# Mutating a nanobody against an HxlR-type helix-turn-helix protein

The target, an HTH hxlR-type domain-containing protein from Myxococcales bacterium SG8_38_1: MHRRSECPIAYGLDLFGDRWSLLIVRDIALRGKHNYCEFETAGEGIATNILASRLKHLVGLRIVEKVRDPEHGSKRIYRLTQKGIDLLPVILEIIVWSAKHDPESPVSKAFLRRATRDRAGLLAEMSDAASRA

The starting nanobody (VHH): QVQLQESGGGLVQAGGSLRLSCAASGSLSGYVALGWYRQAPGKEREFVAAILFYENPKYADSVKGRFTISRDNAKNTVYLQMNSLKPEDTAVYYCAVRSWRSAGYDYWGQGTQVTVSS

Predicted complex (target, then binder):
């Protein structure tokens, strides 16, 4: 893998700095979505070829994995690896930052209060729920 | 497996109020969405309200400002407070929960009848 710089921010941007990768991680971790059709209909307006490309990208980076659906053995679903679960703190900080700066933010005050008062407990809950998916 | 049991339905006059309860057999903390749906005779089941993981609750346009969804984690219960009821709110109301693994809602209650007389 060619690395454009040693900057850790640049490393993150190269992996998930596009418009779609973190939204897919969000959909899996925070919205309980697991298959292509669910991601396609999530309301973000992602084009079919871009969604397919982003899912391949995330699988290739081992952020997401494609596994057998335990309820429908002939179907495959996407879930987060531990590397993917480690992005949840990043996503949480984006939610908190955007809620502070977007006057029309849909983020609930209860969630923000919890993120302020018990961030570690909130992250543990998010990570535990995502790993059971 | 969680089991859901609705209660609090009944007959009420237009303009009145009811509070529906949905008791879960286990913890609700493992679910990404907790919701209420309703189905009137001869109509499709429709969305009413949901509690989401990090966003404000969402409501169908027809109930905004009149209905409030809430939860009590200590009692593993979801509530739907219904105010200013109208005859068109008459339906069977279903509680549902969605897990992290599901494409849709995983578990549904049996439903409770709400009848609003004019």
């Amino acid at each position: 893998m060619h690395r454009r710089s040693e900057c850790p921010i640049a490393y993150g941007l190269d992996l998930f700095g596009d418009r779609w990768s973190l939204l897919i991680v969000r959909d899996i971790a925070l919205r309980g979505k697991h298959n292509y059709c669910e991601f396609e209909t999530a309301g973000e307006g992602i084009a079919t070829n871009i969604l397919a490309s982003r899912l391949k990208h995330l699988v290739g980076l081992r952020i997401v994995e494609k596994v057998r659906d335990p309820e429908h053995g002939s179907k495959r679903i996407y879930r987060l690896t531990q590397k993917g679960i480690d992005l949840l703190p990043v996503i949480l900080e984006i939610i908190v930052w955007s809620a502070k700066h977007d006057p029309e933010s849909p983020v609930s005050k209860a969630f923000l209060r919890r993120a302020t008062r018990d961030r570690a407990g909130l992250l543990a809950e998010m990570s535990d729920a995502a790993s059971r998916a | 497996q969680v089991q859901l049991q609705e209660s609090g339905g009944g007959l009420v006059q237009a303009g009145g109020s009811l509070r529906l309860s949905c008791a879960a057999s286990g913890s609700l903390s493992g679910y990404v969405a907790l919701g209420w749906y309703r189905q009137a005779p001869g109509k499709e089941r429709e969305f009413v309200a949901a509690i989401l993981f990090y966003e404000n609750p969402k409501y169908a346009d027809s109930v905004k400002g009149r209905f409030t969804i809430s939860r009590d984690n200590a009692k593993n219960t979801v509530y739907l407070q219904m105010n200013s009821l109208k005859p068109e709110d008459t339906a069977v109301y279903y509680c549902a929960v969605r897990s992290w693994r599901s494409a849709g809602y995983d578990y549904w209650g049996q439903g409770t009848q709400v009848t609003v007389s004019s």

Residues are numbered sequentially along each chain, not by an antibody scheme. All structures and binding effects here are computed predictions, and none comes from an experiment.

The nanobody's CDR2 lies against a largely hydrophobic patch formed by the target's Leu30, Ile95, Phe111 and Met126, bordered by Arg26, Arg31 and the Pro106–Ser108 loop. CDR1 touches Leu30 and Arg31, while CDR3 reaches the Gly32–His34 loop, Glu38 and the target's C-terminal end. Each round mutates the working design, the best one so far, and is judged against it.

## Round 1: W100R

Trp100 in CDR3 packs on the target's Ala29, Leu30 and Ala129, and its backbone hydrogen-bonds to His34. Arginine here is predicted to be helpful, and W100R enters the working design.

Arg100 keeps the His34 bond, packs on Ala29, Ala129 and Ala130, and adds a hydrogen bond to the Ala29 backbone. The backbone of the binder's Gly30 also gains one to the target's Glu125. Arginine probably suits this spot because its long stem can pack while its tip donates hydrogen bonds.

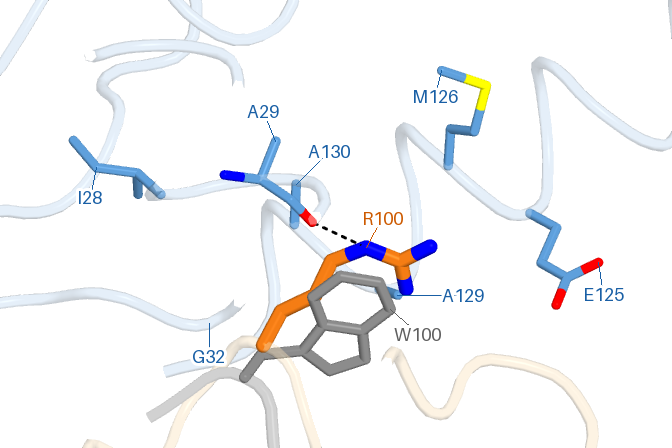
W100R near the target's Ala29, Ala129 and Ala130, with the old side chain gray, the new one orange and target residues blue. In every panel, a dashed line is a polar contact in that particular model; the text counts only contacts that most of the models share.

## Round 2: R100Y

Tyrosine now replaces that arginine, which bonds to the target's Ala29 backbone and lies on the alanines. The mutation is predicted to be harmful, so Arg100 stays.

Tyr100 still packs on Ala29 and Ala129 but lacks the Ala29 hydrogen bond and the Ala130 contact, and the binder's Arg101 comes off the target's Arg132. Like tryptophan, a rigid ring seems less able to reach that backbone.

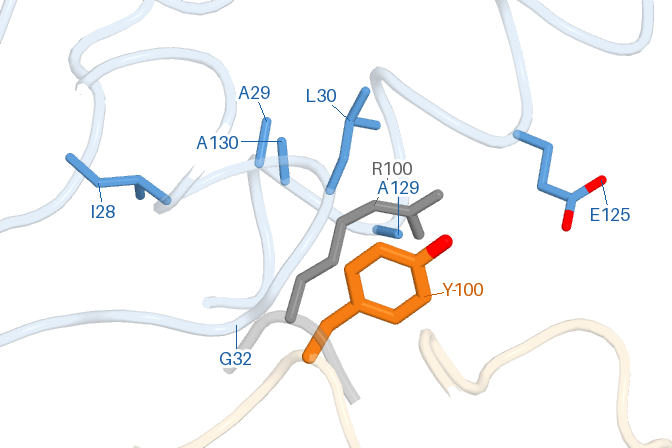
R100Y beside the target's Ala29, Ala129 and Ala130.

## Round 3: V32L

Val32 in CDR1 rests on the target's Leu30 and Arg31. Lengthening it to leucine is predicted to be harmful, and valine is retained.

Leu32 touches the same residues, and the only contact lost is between the binder's Arg101 and the target's Arg132. The contacts do not clearly explain the result.

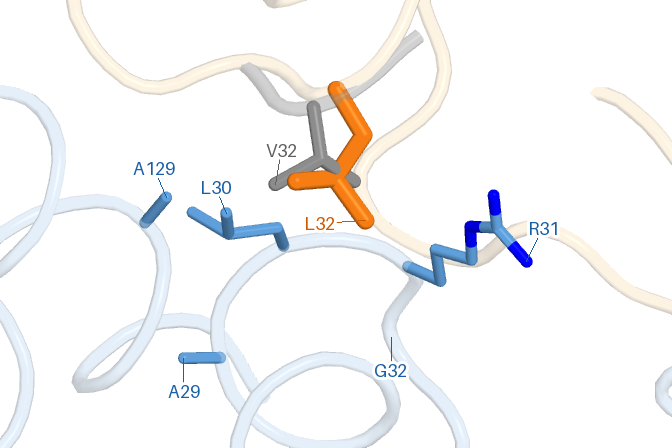
V32L next to the target's Leu30 and Arg31.

## Round 4: E55K + R98Q + R100N

The binder's Glu55 forms a salt bridge with the target's Arg31. Arg98 forms another with Glu38 and bonds to the Gly32 backbone, close to the like-charged Lys33, while Arg100 bonds to Ala29. Replacing all three is predicted to be very harmful, and the set is dropped.

The variant cannot be placed reliably on the target. Removing both salt bridges and putting lysine near Arg31 is a plausible cause, though no single mutation can be blamed.

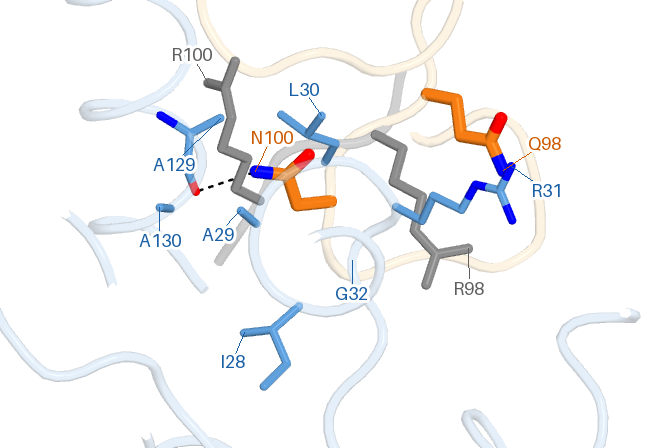
R98Q and R100N near the target's Ala29, Arg31 and Gly32.

## Round 5: A103N

Ala103 in CDR3 only grazes the target's Gly32, His34 and Glu38. Asparagine is predicted to be harmless but brings no clear gain, so it is not adopted.

Asn103 stays peripheral, brushing Asn35 and Glu38. The binder's Arg101 and Ser102 gain backbone bonds to His34 and Arg98 packs on Gly32, while the Gly30 bond to Glu125 and the Arg101 contact with Arg132 disappear. These shifts may cancel out.

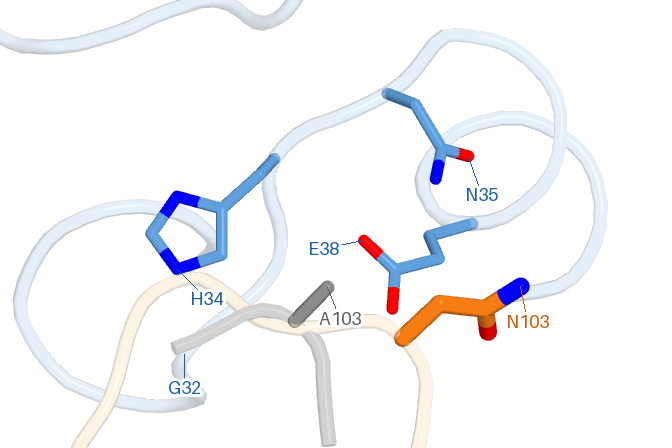
A103N near the target's His34, Asn35 and Glu38.

## Round 6: F53Y

Phe53 in CDR2 packs on the target's Leu30, Phe111, Leu122 and Met126. Adding a hydroxyl to its ring is predicted to be helpful, and F53Y is carried forward.

Tyr53 keeps that packing except for Leu122 and hydrogen-bonds to the target's Glu125. Elsewhere, Glu55 gains contact with Pro106, while Gly30 loses Glu125 and Arg101 loses Arg132. The likely benefit is a ring that still covers the hydrophobic patch while reaching a carboxylate at its rim.

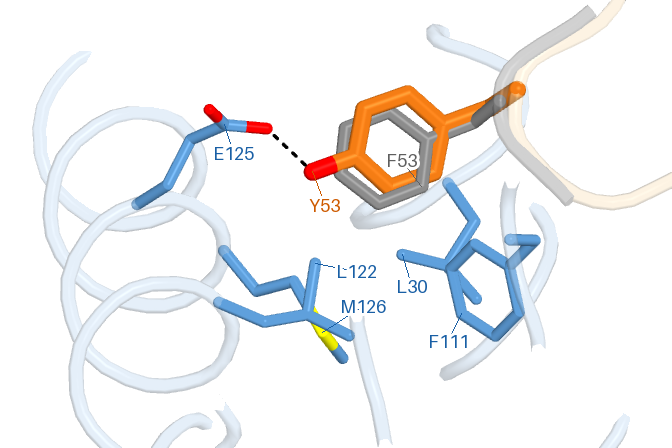
F53Y among the target's Leu30, Phe111, Glu125 and Met126.

## Round 7: V32T

Threonine is close in shape to the binder's Val32, which packs on the target's Leu30 and Arg31, but has a hydroxyl in place of one methyl. The swap is predicted to be strongly harmful and is discarded.

No dependable binding pose emerges. Burying a hydroxyl against Leu30 may be costly, and the leucine result suggests that size matters here as well as polarity.

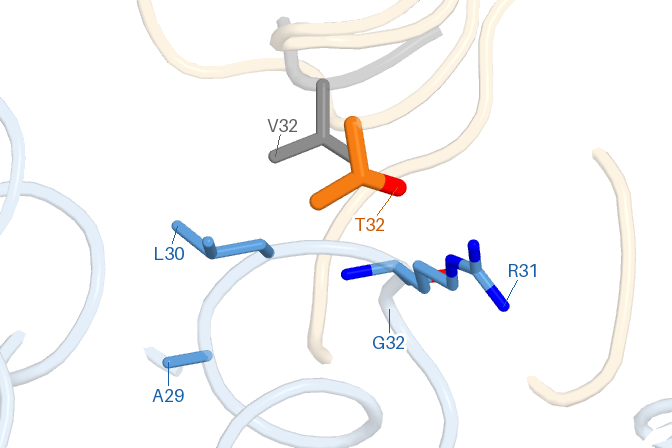
V32T beside the target's Leu30 and Arg31.

## Round 8: Y53F + E55P + G104T

The binder's Tyr53 bonds to the target's Glu125, Glu55 pairs with Arg31 and touches Pro106, and Gly104 skims Gly32 and His34. Together, the three mutations are predicted to be very harmful, and none is kept.

The complex is too uncertain to read contacts from. Phe53 supported a pose in earlier designs, so suspicion falls more on proline, which removes a salt bridge and constrains the backbone, though threonine may contribute.

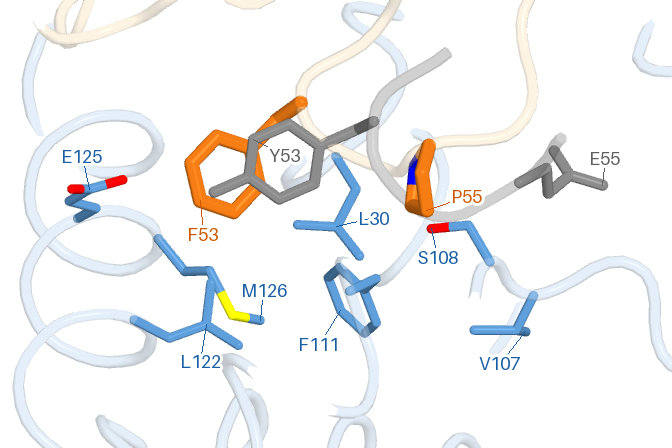
Y53F and E55P near the target's Leu30, Ser108, Phe111 and Glu125.

## Round 9: Y54I + R100K + Y105I

Tyr54 in CDR2 packs on the target's Arg26, Leu30, Ile95 and Phe111, hydrogen-bonds to Arg31 and pairs backbone to backbone with Ser108. In the current model, Arg100 packs on Ala129, and Tyr105 bonds to Asp69 and His72 and packs on Glu71 and His72. This combination is predicted to be severely harmful, leaving the working design unchanged.

No convincing pose is found. Losing two aromatic rings could remove much of the packing, but the three effects cannot be separated.

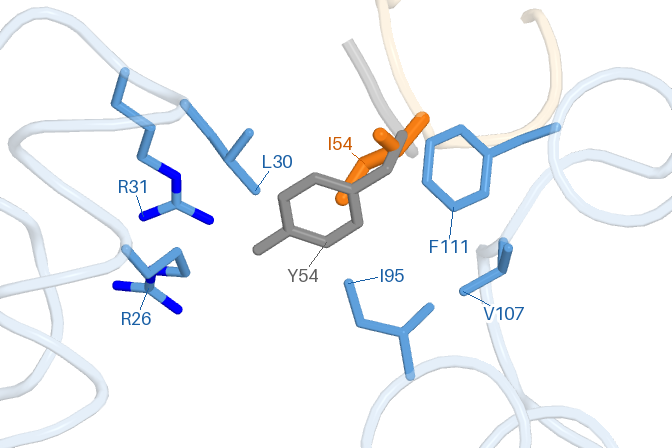
Y54I among the target's Arg26, Leu30, Ile95 and Phe111.

## Round 10: N56Y

The binder's Asn56 hydrogen-bonds to the target's Pro106 backbone through both its main chain and its side chain, and packs on Ser108. Tyrosine is predicted to be very harmful here, so asparagine remains.

The variant has no reliable placement. A bulky ring probably cannot reproduce the short amide's bond and may crowd the two backbones apart.

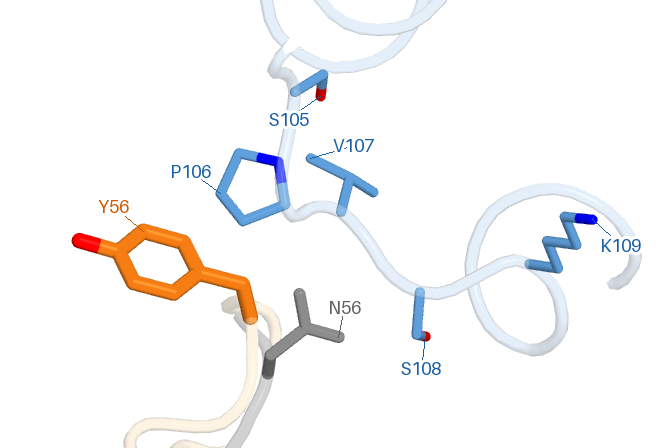
N56Y alongside the target's Pro106, Val107 and Ser108.

## Round 11: R98Y

Arg98 in CDR3 packs on the target's Gly32 and forms a salt bridge with Glu38, despite Lys33 nearby. Exchanging it for tyrosine is predicted to be strongly harmful, and the mutation is rejected.

The modelling settles on no clear pose. A neutral ring would end any repulsion from Lys33, but the pairing with Glu38 appears to matter more.

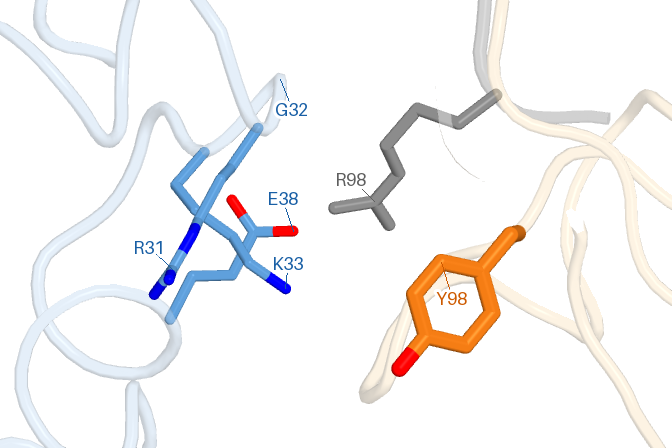
R98Y, laid onto the earlier design's pose, near the target's Gly32, Lys33 and Glu38.

## Round 12: Y53F + Y54M + R98G

The binder's Tyr53 and Tyr54 cover the target's Leu30 and Phe111 and bond to Glu125 and Arg31 respectively, while Arg98 pairs with Glu38. The triple mutation is predicted to be very harmful and goes no further.

With no trustworthy pose, the cause remains open. The variant gives up both hydroxyls, a ring and a salt bridge at once.

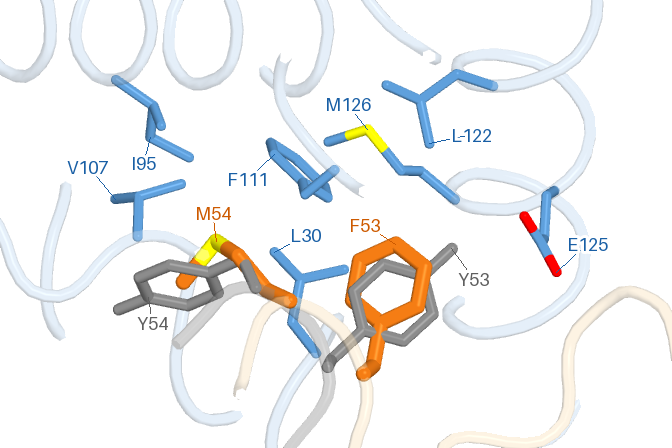
Y53F and Y54M against the target's Leu30, Ile95, Phe111 and Glu125.

## Round 13: E55V

This round changes only the binder's Glu55, which pairs with the target's Arg31 and packs on Pro106. Valine is predicted to be severely harmful, so glutamate stays.

No well-defined complex results. Valine might still pack against proline, but it offers Arg31 no charge, which points to the salt bridge as the important interaction.

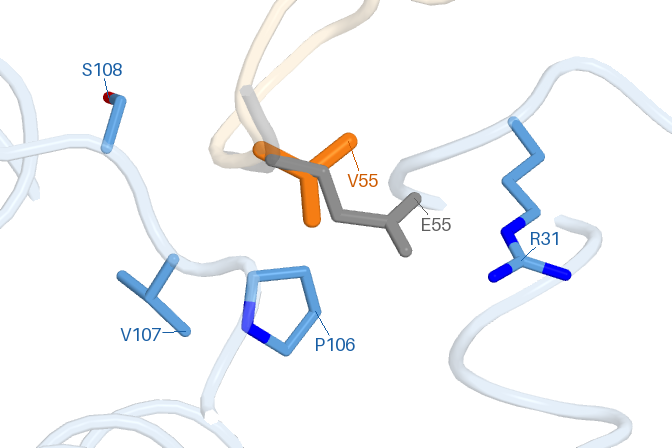
E55V near the target's Arg31 and Pro106.

## Round 14: Y54F + R101H + G104K

The binder's Tyr54 sits among the target's Arg26, Leu30, Ile95 and Phe111 and bonds to Arg31. Arg101 hardly reaches Arg132, and Gly104 only brushes Gly32 and His34. The set is predicted to be helpful, and all three mutations join the working design.

Phe54 gives up the Arg31 hydrogen bond but keeps the packing and the backbone bond to Ser108. His101 packs on Arg132, Lys104 makes no consistent contact, and the binder's Tyr105 gains packing on His34. Phenylalanine may suit the hydrophobic pocket, and histidine may ease repulsion from Arg132, but neither is tested alone.

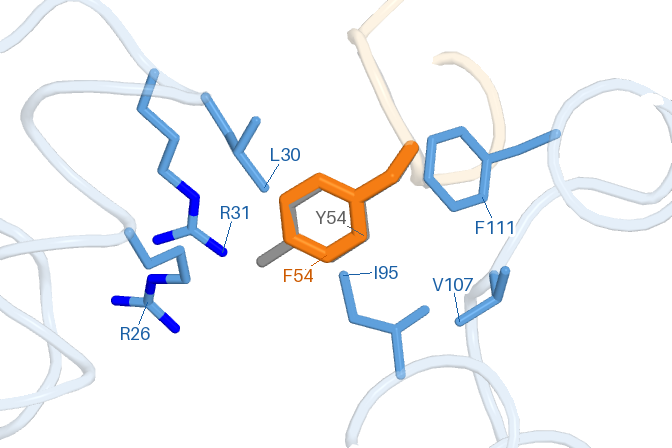
Y54F among the target's Arg26, Leu30, Arg31, Ile95 and Phe111.

## Round 15: E55N

The binder's Glu55, still paired with the target's Arg31 and touching Pro106, becomes asparagine. This is predicted to be very harmful and is not retained.

The variant lacks a credible pose. Asparagine is polar but shorter and neutral, so along with valine it suggests that Arg31 needs a negative charge within reach.

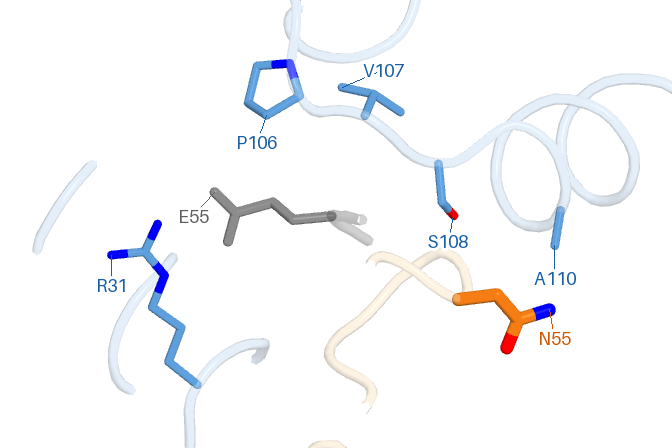
E55N, laid onto the earlier design's pose, near the target's Arg31 and Pro106.

## Round 16: F54I

The binder's Phe54 packs on the target's Arg26, Leu30, Ile95 and Phe111 and shares a backbone bond with Ser108. Isoleucine is predicted to be strongly harmful, so the ring is kept.

Ile54 touches Ile95, Val107 and Phe111 and holds Ser108, but misses Arg26 and Leu30. Tyr53 also leaves Leu30, and Arg98 loses its Glu38 salt bridge and Gly32 bond. New bonds from Arg98 to the Arg31 backbone and from Arg100 to Gly32 do not appear to compensate. The smaller side chain probably underfills the pocket and lets the binder shift.

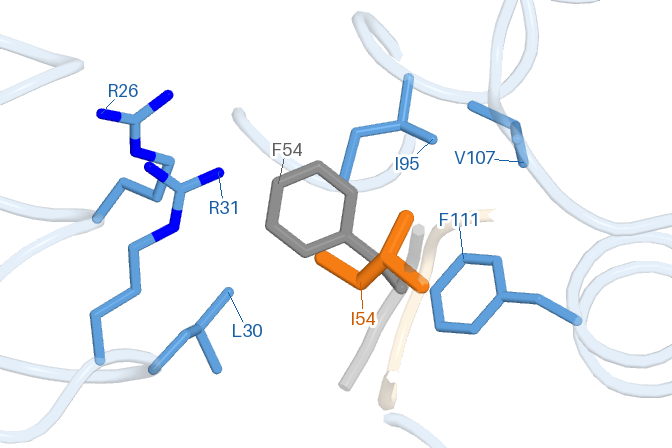
F54I among the target's Leu30, Ile95, Val107 and Phe111.

## Round 17: F54L

Leucine branches farther from the backbone than isoleucine and is another candidate for the place Phe54 fills between the target's Arg26, Leu30, Ile95 and Phe111. It too is predicted to be very harmful and is set aside.

This time no pose can be assigned with confidence. Hydrophobicity alone seems insufficient without a ring's breadth and flatness.

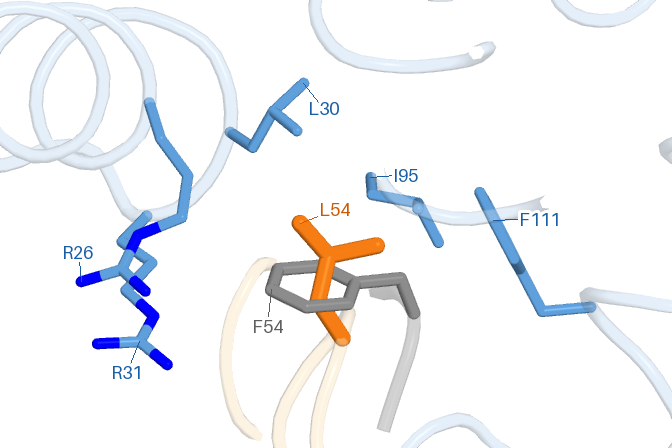
F54L among the target's Arg26, Leu30, Ile95 and Phe111.

## Round 18: F54V + E55Y + H101S

The binder's Phe54 fills the pocket by the target's Leu30, Glu55 pairs with Arg31, and His101 packs on Arg132. Mutating all three is predicted to be severely harmful, and the working design stands.

The variant's position on the target is unresolved. That fits the earlier single mutations at 54 and 55, but says nothing separate about Ser101.

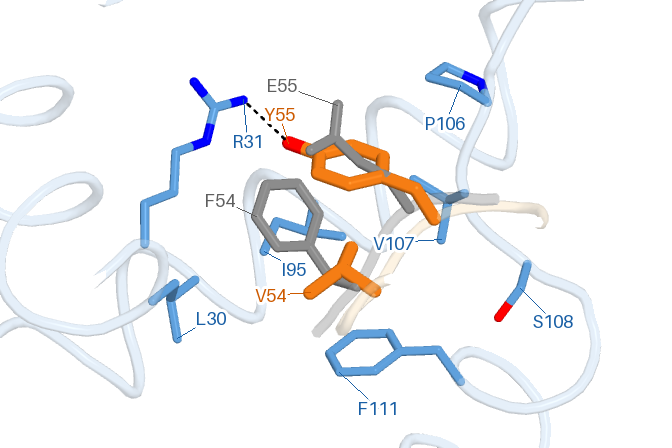
F54V and E55Y near the target's Leu30, Arg31, Pro106 and Phe111.

## The resulting design

The best design comes from round 14 and carries F53Y + Y54F + W100R + R101H + G104K: QVQLQESGGGLVQAGGSLRLSCAASGSLSGYVALGWYRQAPGKEREFVAAILYFENPKYADSVKGRFTISRDNAKNTVYLQMNSLKPEDTAVYYCAVRSRHSAKYDYWGQGTQVTVSS

It is predicted to be a large improvement on the start, although its interface is modelled with only moderate confidence.

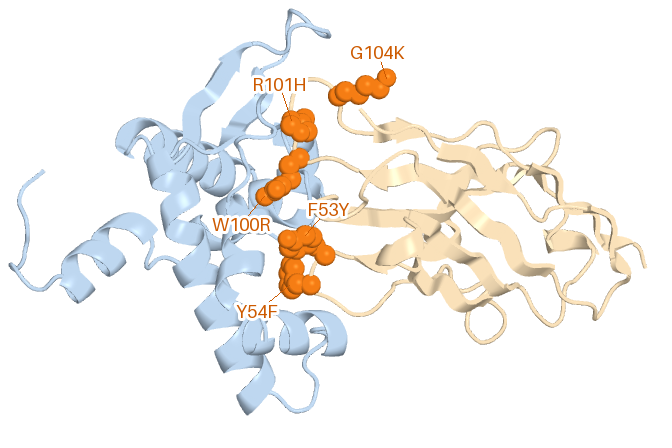
The whole final complex, with the target pale blue, the binder pale orange and the side chains that differ from the start as orange spheres.

## What this target wants from a binder

The predictions favor two adjacent aromatic rings in CDR2 over the target's Leu30 and Phe111. Binder position 53 does best as tyrosine, reaching Glu125, while 54 accepts phenylalanine or tyrosine in the pocket by Arg26 and Ile95. Beside them, the models favor Glu55 to pair with the target's Arg31, Asn56 to bond with the Pro106 backbone, and a compact, nonpolar Val32 against Leu30.

In CDR3, they favor Arg98 opposite the target's Glu38, and arginine over tryptophan or tyrosine at 100. Arg100's partners vary between models, and in the final one it packs on Ala29 and Met126 and bonds to the Glu125 backbone. Positions 101, 103 and 104 look more permissive, though His101 and Lys104 have no individually demonstrated benefit.

The changes to avoid, by these predictions, are an aliphatic side chain at 54, loss of the charge at 55 or 98, a bulky ring at 56, and a larger or polar residue at 32.